The target is 1-acyl-sn-glycerol-3-phosphate acyltransferase from Alphaproteobacteria.

Target sequence: MPGLRATAILATFLIMTLASIPWQASAVRFKLRRRKTFPNRFHKLLCRLFGIRIAVIGTPIQDRGVLMVANHASYLDILIMSATARVSFIGRRDVSTWPLFGTLTRLQETVYVDREKRARTAEARDIIRDRLRDGDALVLFPEGTSTDGNRVLAFKSALMGATEAEVETAADGRSQYVPVQPVSISYVGIHGMPMGREDRPLYAWYGDMELLPHLWEMLKAGPLDVVVEYHPPITVDGVGGRKKISALAETTIRNGLKRGLAGGRPGESRTASAAATVESAA

Starting minibinder sequence: GIIKDLFKLQSLFFKYIMSDDDDDKYLDEFFKYFEKFMKKNGDDDDDKNFLRLLVIIFLIFTFMALQ

Co-folded model of the target and the binder:
């Protein structure tokens, strides 16, 4: 009986939403489609509804093309990154067909990579380069899969090829390579208490875990505390090649994750200016 | 009842999304109303989490329909 009532309420919500859109949002809809801040503001509200409290350390690059490289522990990483910066994602092509996530990632203008042709995909590299030249921030999860949130897996060399994007040509003919910004995402607390090592699977998505049961358990567990650290940018030519930038980014991200999981707080290891985002996300 | 409350939440959502204001006052206003909505319609923590999930789904659907 509660399930049937819940279904009827949900159906009523959906019908009311569809019926009201033409009259309520016609002028708003056209204005919203032109706002680059719309996905960011939506995800801020969404994170707060989920009870995700985000502390930001450092400053995301938002004034030029940037390749952000992040560890990946959960589907929540997409929500969290979208709430802290105006970003698009580099994701797997098969995700584009998933219910809900496929639609959300398309609305974020995700660049899809074919996993079976990853080593030979010059087309994907050209699309990524062009987006970066247009000034977009693209998020890459170079582990190639999600983890349990406790560690950073080795970065896949083929995915790190995106760091070689040439975004400008200097007047003397030299290439300008995309800034690469390492990002650490640390799931650090739950229900207002420090998260233990065994609590991290609650929010982590790995293997064949089903989304909806996982999401429901997250809501029942109470507020989730997350630290996002935007590290100083690096470049492939500045560090001496793809292998070196991959190793440096991986080490930087891993050290940030260790700090976050050890109970690091905004302003203790970096700048205090990063704390402003926590209050807007809560 | 519930229908009027959902229209109010949707209205506050649009005010937030359309706002150019960086102080997030419409976001705070949305959550003040949302907490009242949960107290009015939720008897225990499971009811409140269910209402939260319904509002999440409602807003996601609204976001997708605007695209």
């Amino acid at each position: 009986m509660p399930g049937l009532r819940a279904t009827a309420i949900l159906a009523t919500f959906l019908i009311m939403t569809l019926a009201s859109i033409p009259w309520q949002a016609s002028a708003v809809r056209f204005k919203l489609r032109r706002r680059k801040t719309f996905p960011n503001r939506f995800h801020k509200l969404l994170c707060r509804l989920f009870g995700i409290r985000i502390a930001v350390i450092g400053t995301p690059i938002q004034d030029r093309g940037v390749l952000m490289v992040a560890n990946h522990a959960s589907y929540l990483d997409i929500l969290i990154m979208s709430a802290t910066a105006r970003v698009s994602f580099i994701g797997r092509r098969d995700v584009s067909t998933w219910p809900l996530f496929g639609t959300l990632t398309r609305l974020q203008e995700t660049v899809y990579v074919d996993r079976e042709k990853r080593a030979r995909t010059a087309e994907a590299r050209d699309i990524i380069r062009d987006r970066l030249r247009d000034g977009d921030a693209l998020v890459l999860f170079p582990e190639g899969t999600s983890t349990d949130g406790n560690r950073v897996l080795a970065f896949k060399s083929a995915l790190m090829g995106a760091t070689e994007a040439e975004v400008e040509t200097a007047a003397d003919g030299r290439s300008q390579y995309v800034p690469v910004q390492p990002v650490s995402i640390s799931y650090v607390g739950i229900h207002g208490m420090p998260m233990g090592r065994e609590d991290r699977p609650l929010y982590a998505w790995y293997g064949d875990m089903e989304l909806l049961p996982h999401l429901w358990e997250m809501l029942k567990a109470g507020p989730l505390d997350v630290v996002v650290e935007y590290h100083p940018p690096i470049t492939v030519d500045g560090v001496g090649g793809r292998k070196k930038i991959s190793a440096l980014a991986e080490t930087t991200i891993r050290n940030g994750l260790k700090r976050g999981l050890a109970g690091g707080r905004p302003g203790e290891s970096r700048t205090a200016s990063a704390a402003a985002t926590v209050e807007s996300a809560a | 009842g519930i229908i009027k409350d959902l229209f109010k939440l949707q209205s506050l959502f649009f005010k937030y999304i359309m706002s150019d204001d960086d102080d997030d006052k419409y976001l705070d206003e949305f959550f003040k109303y949302f907490e009242k909505f949960m107290k009015k319609n939720g008897d225990d923590d499971d009811d409140k989490n269910f209402l939260r999930l319904l509002v999440i789904i409602f807003l996601i659907f609204t976001f997708m329909a605007l695209q």

All structures and binding outcomes described here were computed rather than measured.

The first round combined F7A in the binder's first helix with F58L in its third. F7 had rested on target M16, and F58 on target F13 and T17. The pair was expected to leave affinity about unchanged and was not kept. A7 only grazed M16, while L58 still reached F13, suggesting that neither ring was essential.

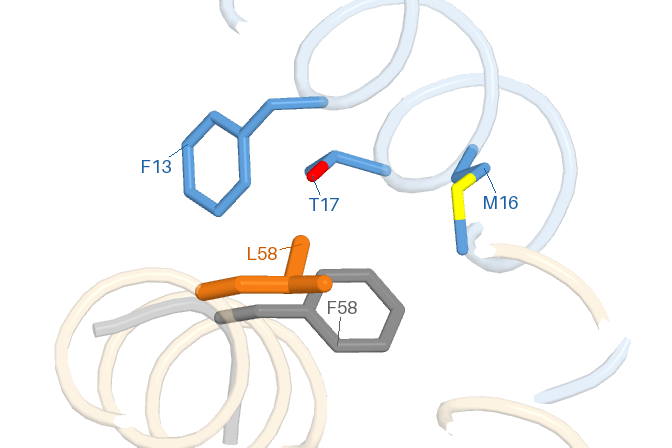
F58L beside target F13, M16 and T17, with the old side chain in gray, the new one in orange and target residues in blue. Throughout, dashed lines are the polar contacts of just the one model drawn; the text goes by what most predictions agree on, which may be fewer bonds.

The second round paired M18F with F58H. At the end of the first helix, M18 had touched target V28, K31 and L32, with a backbone hydrogen bond to R35, while F58 lay against target F13 and T17. This variant was expected to be a stronger binder and became the parent sequence. F18 lost the backbone bond but added target F38 to its neighbors. H58 kept its predecessor's contacts, reached target M16 and hydrogen-bonded to T17. Broader nonpolar packing, a polar partner for the threonine, or both may have helped.

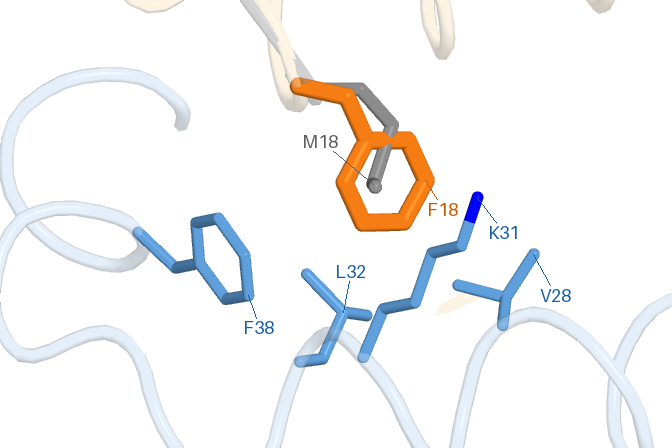
M18F among target V28, K31, L32 and F38.

Next came F18E and, near the end of the third helix, L66Y. Both original residues touched target V28 and L32, and F18 also met K31 and F38. The replacements were expected to reduce affinity sharply and were dropped. Y66 held its contacts and added F38, but E18 found no lasting partner. A carboxylate probably suited this largely nonpolar patch poorly, although the tyrosine may have shared the blame.

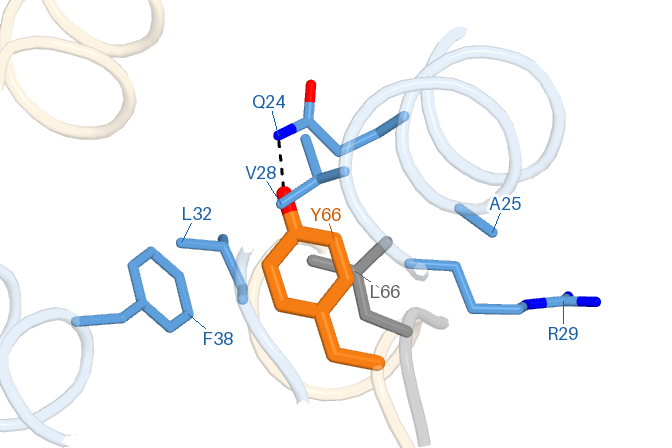
L66Y with target Q24, A25, V28, R29, L32 and F38.

Round four introduced D23A, at a loop residue with no consistent target contact, and L27P, at a second-helix residue that leaned on target L45. A much weaker binder was expected, so the parent sequence stood. The variant could not be placed on the target with confidence. Proline lacks the amide hydrogen used in helical bonding and may have distorted the helix, though its effect was not separated from that of D23A.

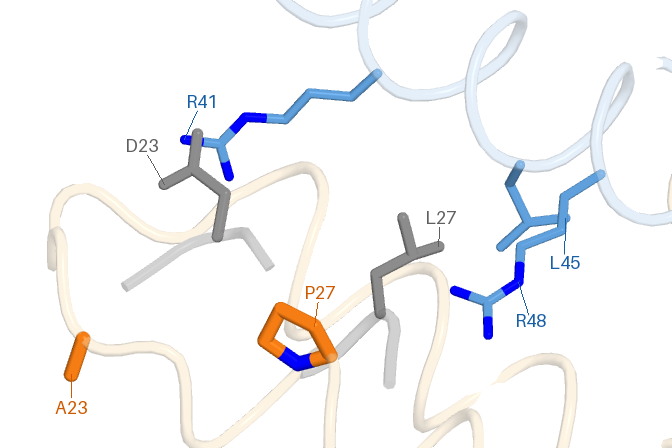
L27P and D23A laid onto the parent's pose, near target R41, L45 and R48.

In round five, F7E replaced the ring lying on target M16, and D43Y replaced a loop aspartate salt-bridged to target R5. Affinity was expected to fall, and neither was retained. E7 still touched M16, whereas Y43 merely brushed target R5 and I9. Losing the salt bridge or placing a charge against methionine could each have been costly.

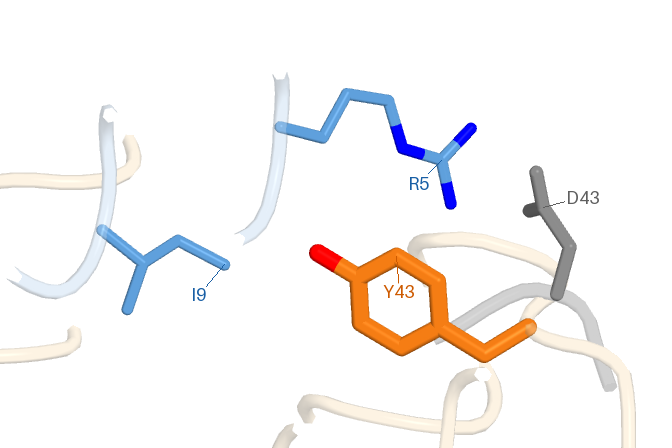
D43Y near target R5 and I9.

Round six tested H58Y alone, at the histidine that contacted target F13 and M16 and hydrogen-bonded to T17. The variant was expected to be a far weaker binder and was set aside. Y58 had no stable contact, and binder L54 lost target I9 and F13. Since phenylalanine had fitted here, the trouble was probably the extra reach of the hydroxyl rather than the six-membered ring.

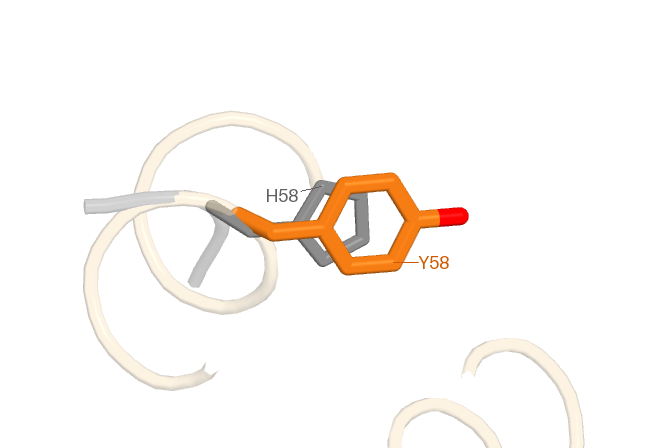
H58Y with the old binder laid onto the new pose, where no target residue is close enough to draw.

Round seven made the single replacement I17M, at a first-helix residue nestled against target F38, R41 and F42. It was expected to enhance affinity and entered the parent sequence. M17 touched the same residues, but binder F18 shifted from target V28 and K31 to A27 and F30. Binder D20 gained a salt bridge to target R34, while D43 lost its bridge to R5. The flexible, unbranched methionine may have let this end of the helix settle more comfortably.

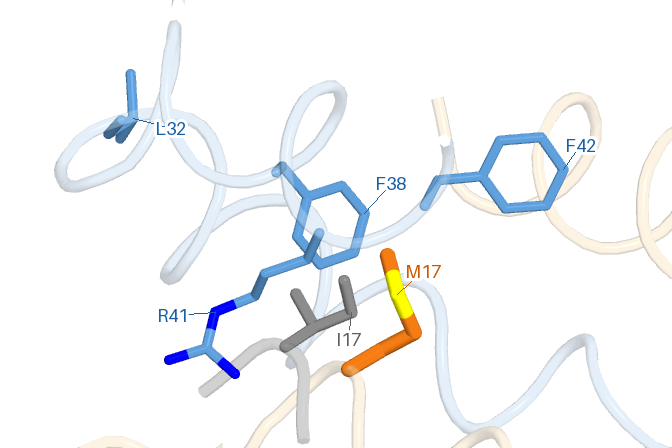
I17M with target L32, F38, R41 and F42.

In round eight, D47E lengthened a third-helix side chain that formed a salt bridge with target R5. No appreciable change in affinity was expected, and the aspartate stayed. E47 made the same bridge, so either acid apparently could reach the flexible arginine.

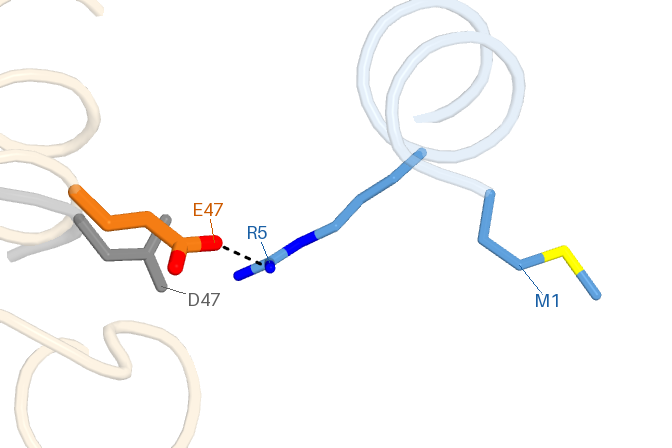
D47E near target M1 and R5.

Round nine brought F13Y and Y16F to the first helix. Binder F13 had sat against target F42 and L45. Y16 had touched target R41 and L45, with hydrogen bonds from both its side chain and its backbone to R41. The result was expected to be a weaker binder and was discarded. Y13 lost F42, while F16 lost L45 and the side-chain bond to R41's backbone. A hydroxyl may have been useful at 16, unwelcome in the nonpolar surroundings of 13, or both.

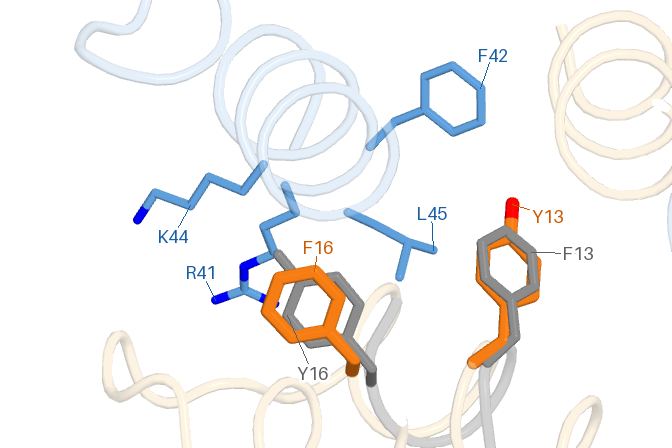
Y16F and F13Y with target R41, F42, K44 and L45.

The tenth round tried R52I in the third helix, where the arginine hydrogen-bonded to the backbone of target L49 and lay along L219. This replacement was expected to reduce affinity greatly and went no further. No reliable bound arrangement emerged. Isoleucine offers nonpolar surface but neither arginine's reach nor its hydrogen-bond donors, which suggested that the backbone bond helped fix the binder's position.

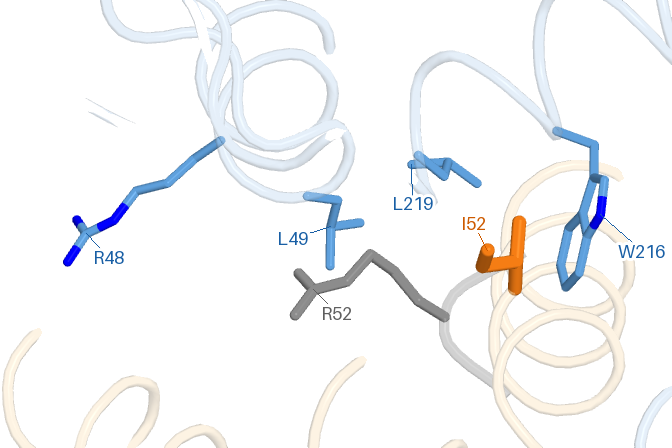
R52I laid onto the parent's pose, near target R48, L49, W216 and L219.

Round eleven combined I3A, at a first-helix residue touching target T12, with R52D, at the arginine that engaged target L49 and L219. Again a much weaker binder was expected, leaving the parent sequence in place. The binder adopted a different pose, with neither new residue in sustained contact. Aspartate, like isoleucine, cannot donate a side-chain hydrogen bond to a backbone carbonyl, although I3A may also have contributed.

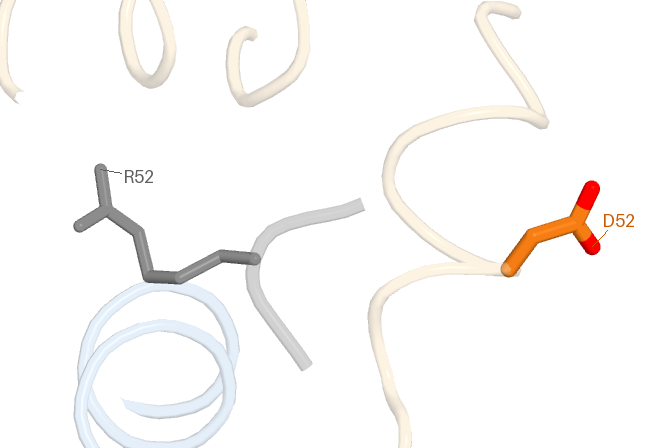
R52D with the old binder laid onto the new pose, where no target residue is close enough to draw.

In round twelve, S19D altered the loop after the first helix, where the serine made backbone hydrogen bonds with target R34 and R41. Affinity was expected to drop steeply, and the serine was kept. D19 retained only the bond to R41, and binder F18 lost target A27 and F30. Despite the nearby arginines, no salt bridge formed at this position. The aspartate may have disturbed the loop's shape, though the contacts did not fully explain so large an effect.

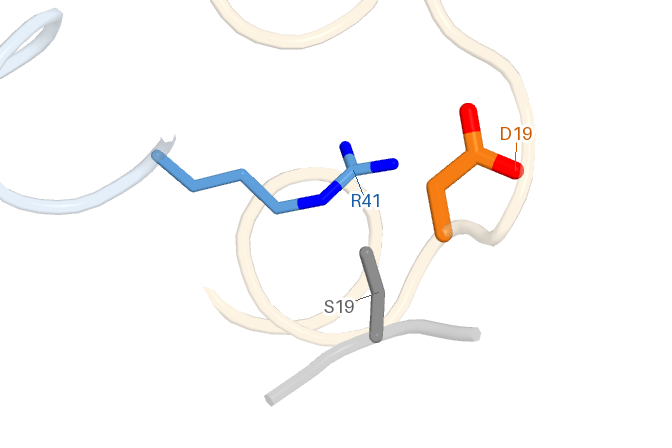
S19D beside target R41.

Round thirteen joined F14E with F31K. Binder F14 had covered target S20 and W23, and F31, in the second helix, had covered target L45, R48 and L49. This design was expected to be a considerably weaker binder and was not pursued. E14 hydrogen-bonded to target Q24 and K31 to the backbone of target R48, but the packing of both rings was gone. The new polar bonds apparently could not make up for that buried nonpolar surface.

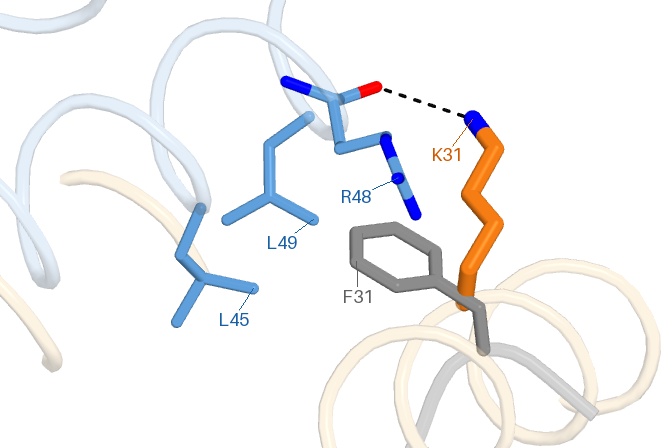
F31K with target L45, R48 and L49.

Round fourteen introduced D28N and F63Y. In the second helix, D28 had formed a salt bridge with target R48, and in the third, F63 had sat among target F38, P39, F42, L104 and L107. Together they were expected to enhance affinity, and both joined the parent sequence. N28 held R48 through a hydrogen bond, and Y63 kept the same neighbors. Binder I57 gained target L212, and L66 gained W23. The third helix may have seated more fully, but neither replacement could be credited alone.

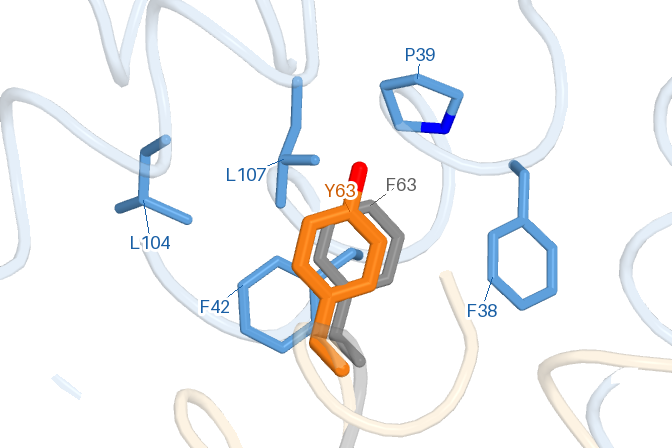
F63Y among target F38, P39, F42, L104 and L107.

Round fifteen restored two starting residues through F18M and H58F. By now F18 touched target W23, A27 and F38, and H58 touched target F13 and M16, without its earlier bond to T17. The reversion was expected to reduce affinity and was rejected. M18 returned to target V28, K31 and L32, F58 traded M16 for T17, and the first helix lost contacts with target I9, T12 and S20. This agreed with round two, again without separating the positions.

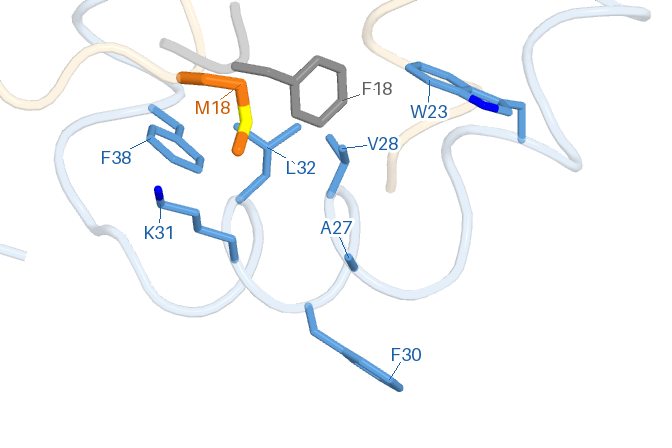
F18M with target W23, A27, V28, F30, K31, L32 and F38.

The best design came from round fourteen and carried I17M, F18 from M18F, D28N, F58H and F63Y. It was expected to be a far stronger binder than the starting sequence.

Final sequence: GIIKDLFKLQSLFFKYMFSDDDDDKYLNEFFKYFEKFMKKNGDDDDDKNFLRLLVIIHLIFTYMALQ

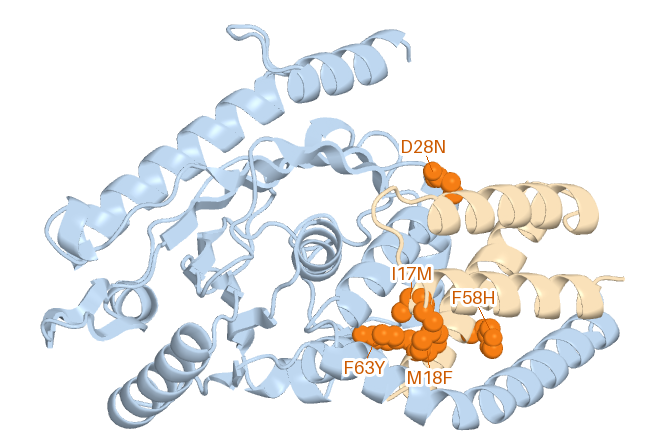
The whole final complex, with the target in pale blue, the binder in pale orange and side chains that differ from the start as orange spheres.

The predictions favored broad nonpolar packing on this target's helices, supported by a few well-placed polar groups. Around target F38 and F42, they preferred methionine at binder position 17 and aromatic rings at 13, 18 and 63. Binder F14 covered target W23, while L27 and F31 covered the patch around target L45. Histidine at 58 suited target F13 and M16, at least in combination with F18.

Among the binder's polar residues, the predictions favored arginine at 52, reaching the backbone of target L49, and serine at 19. They also supported tyrosine at 16 beside target R41, either acid at 47 facing target R5, and asparagine at 28 facing target R48 when paired with Y63. The clearest single replacements to avoid were tyrosine at 58, isoleucine at 52 and aspartate at 19. On the evidence of paired replacements, the predictions also disfavored proline at 27, aspartate at 52 and charged side chains in place of the rings at 14, 18 and 31.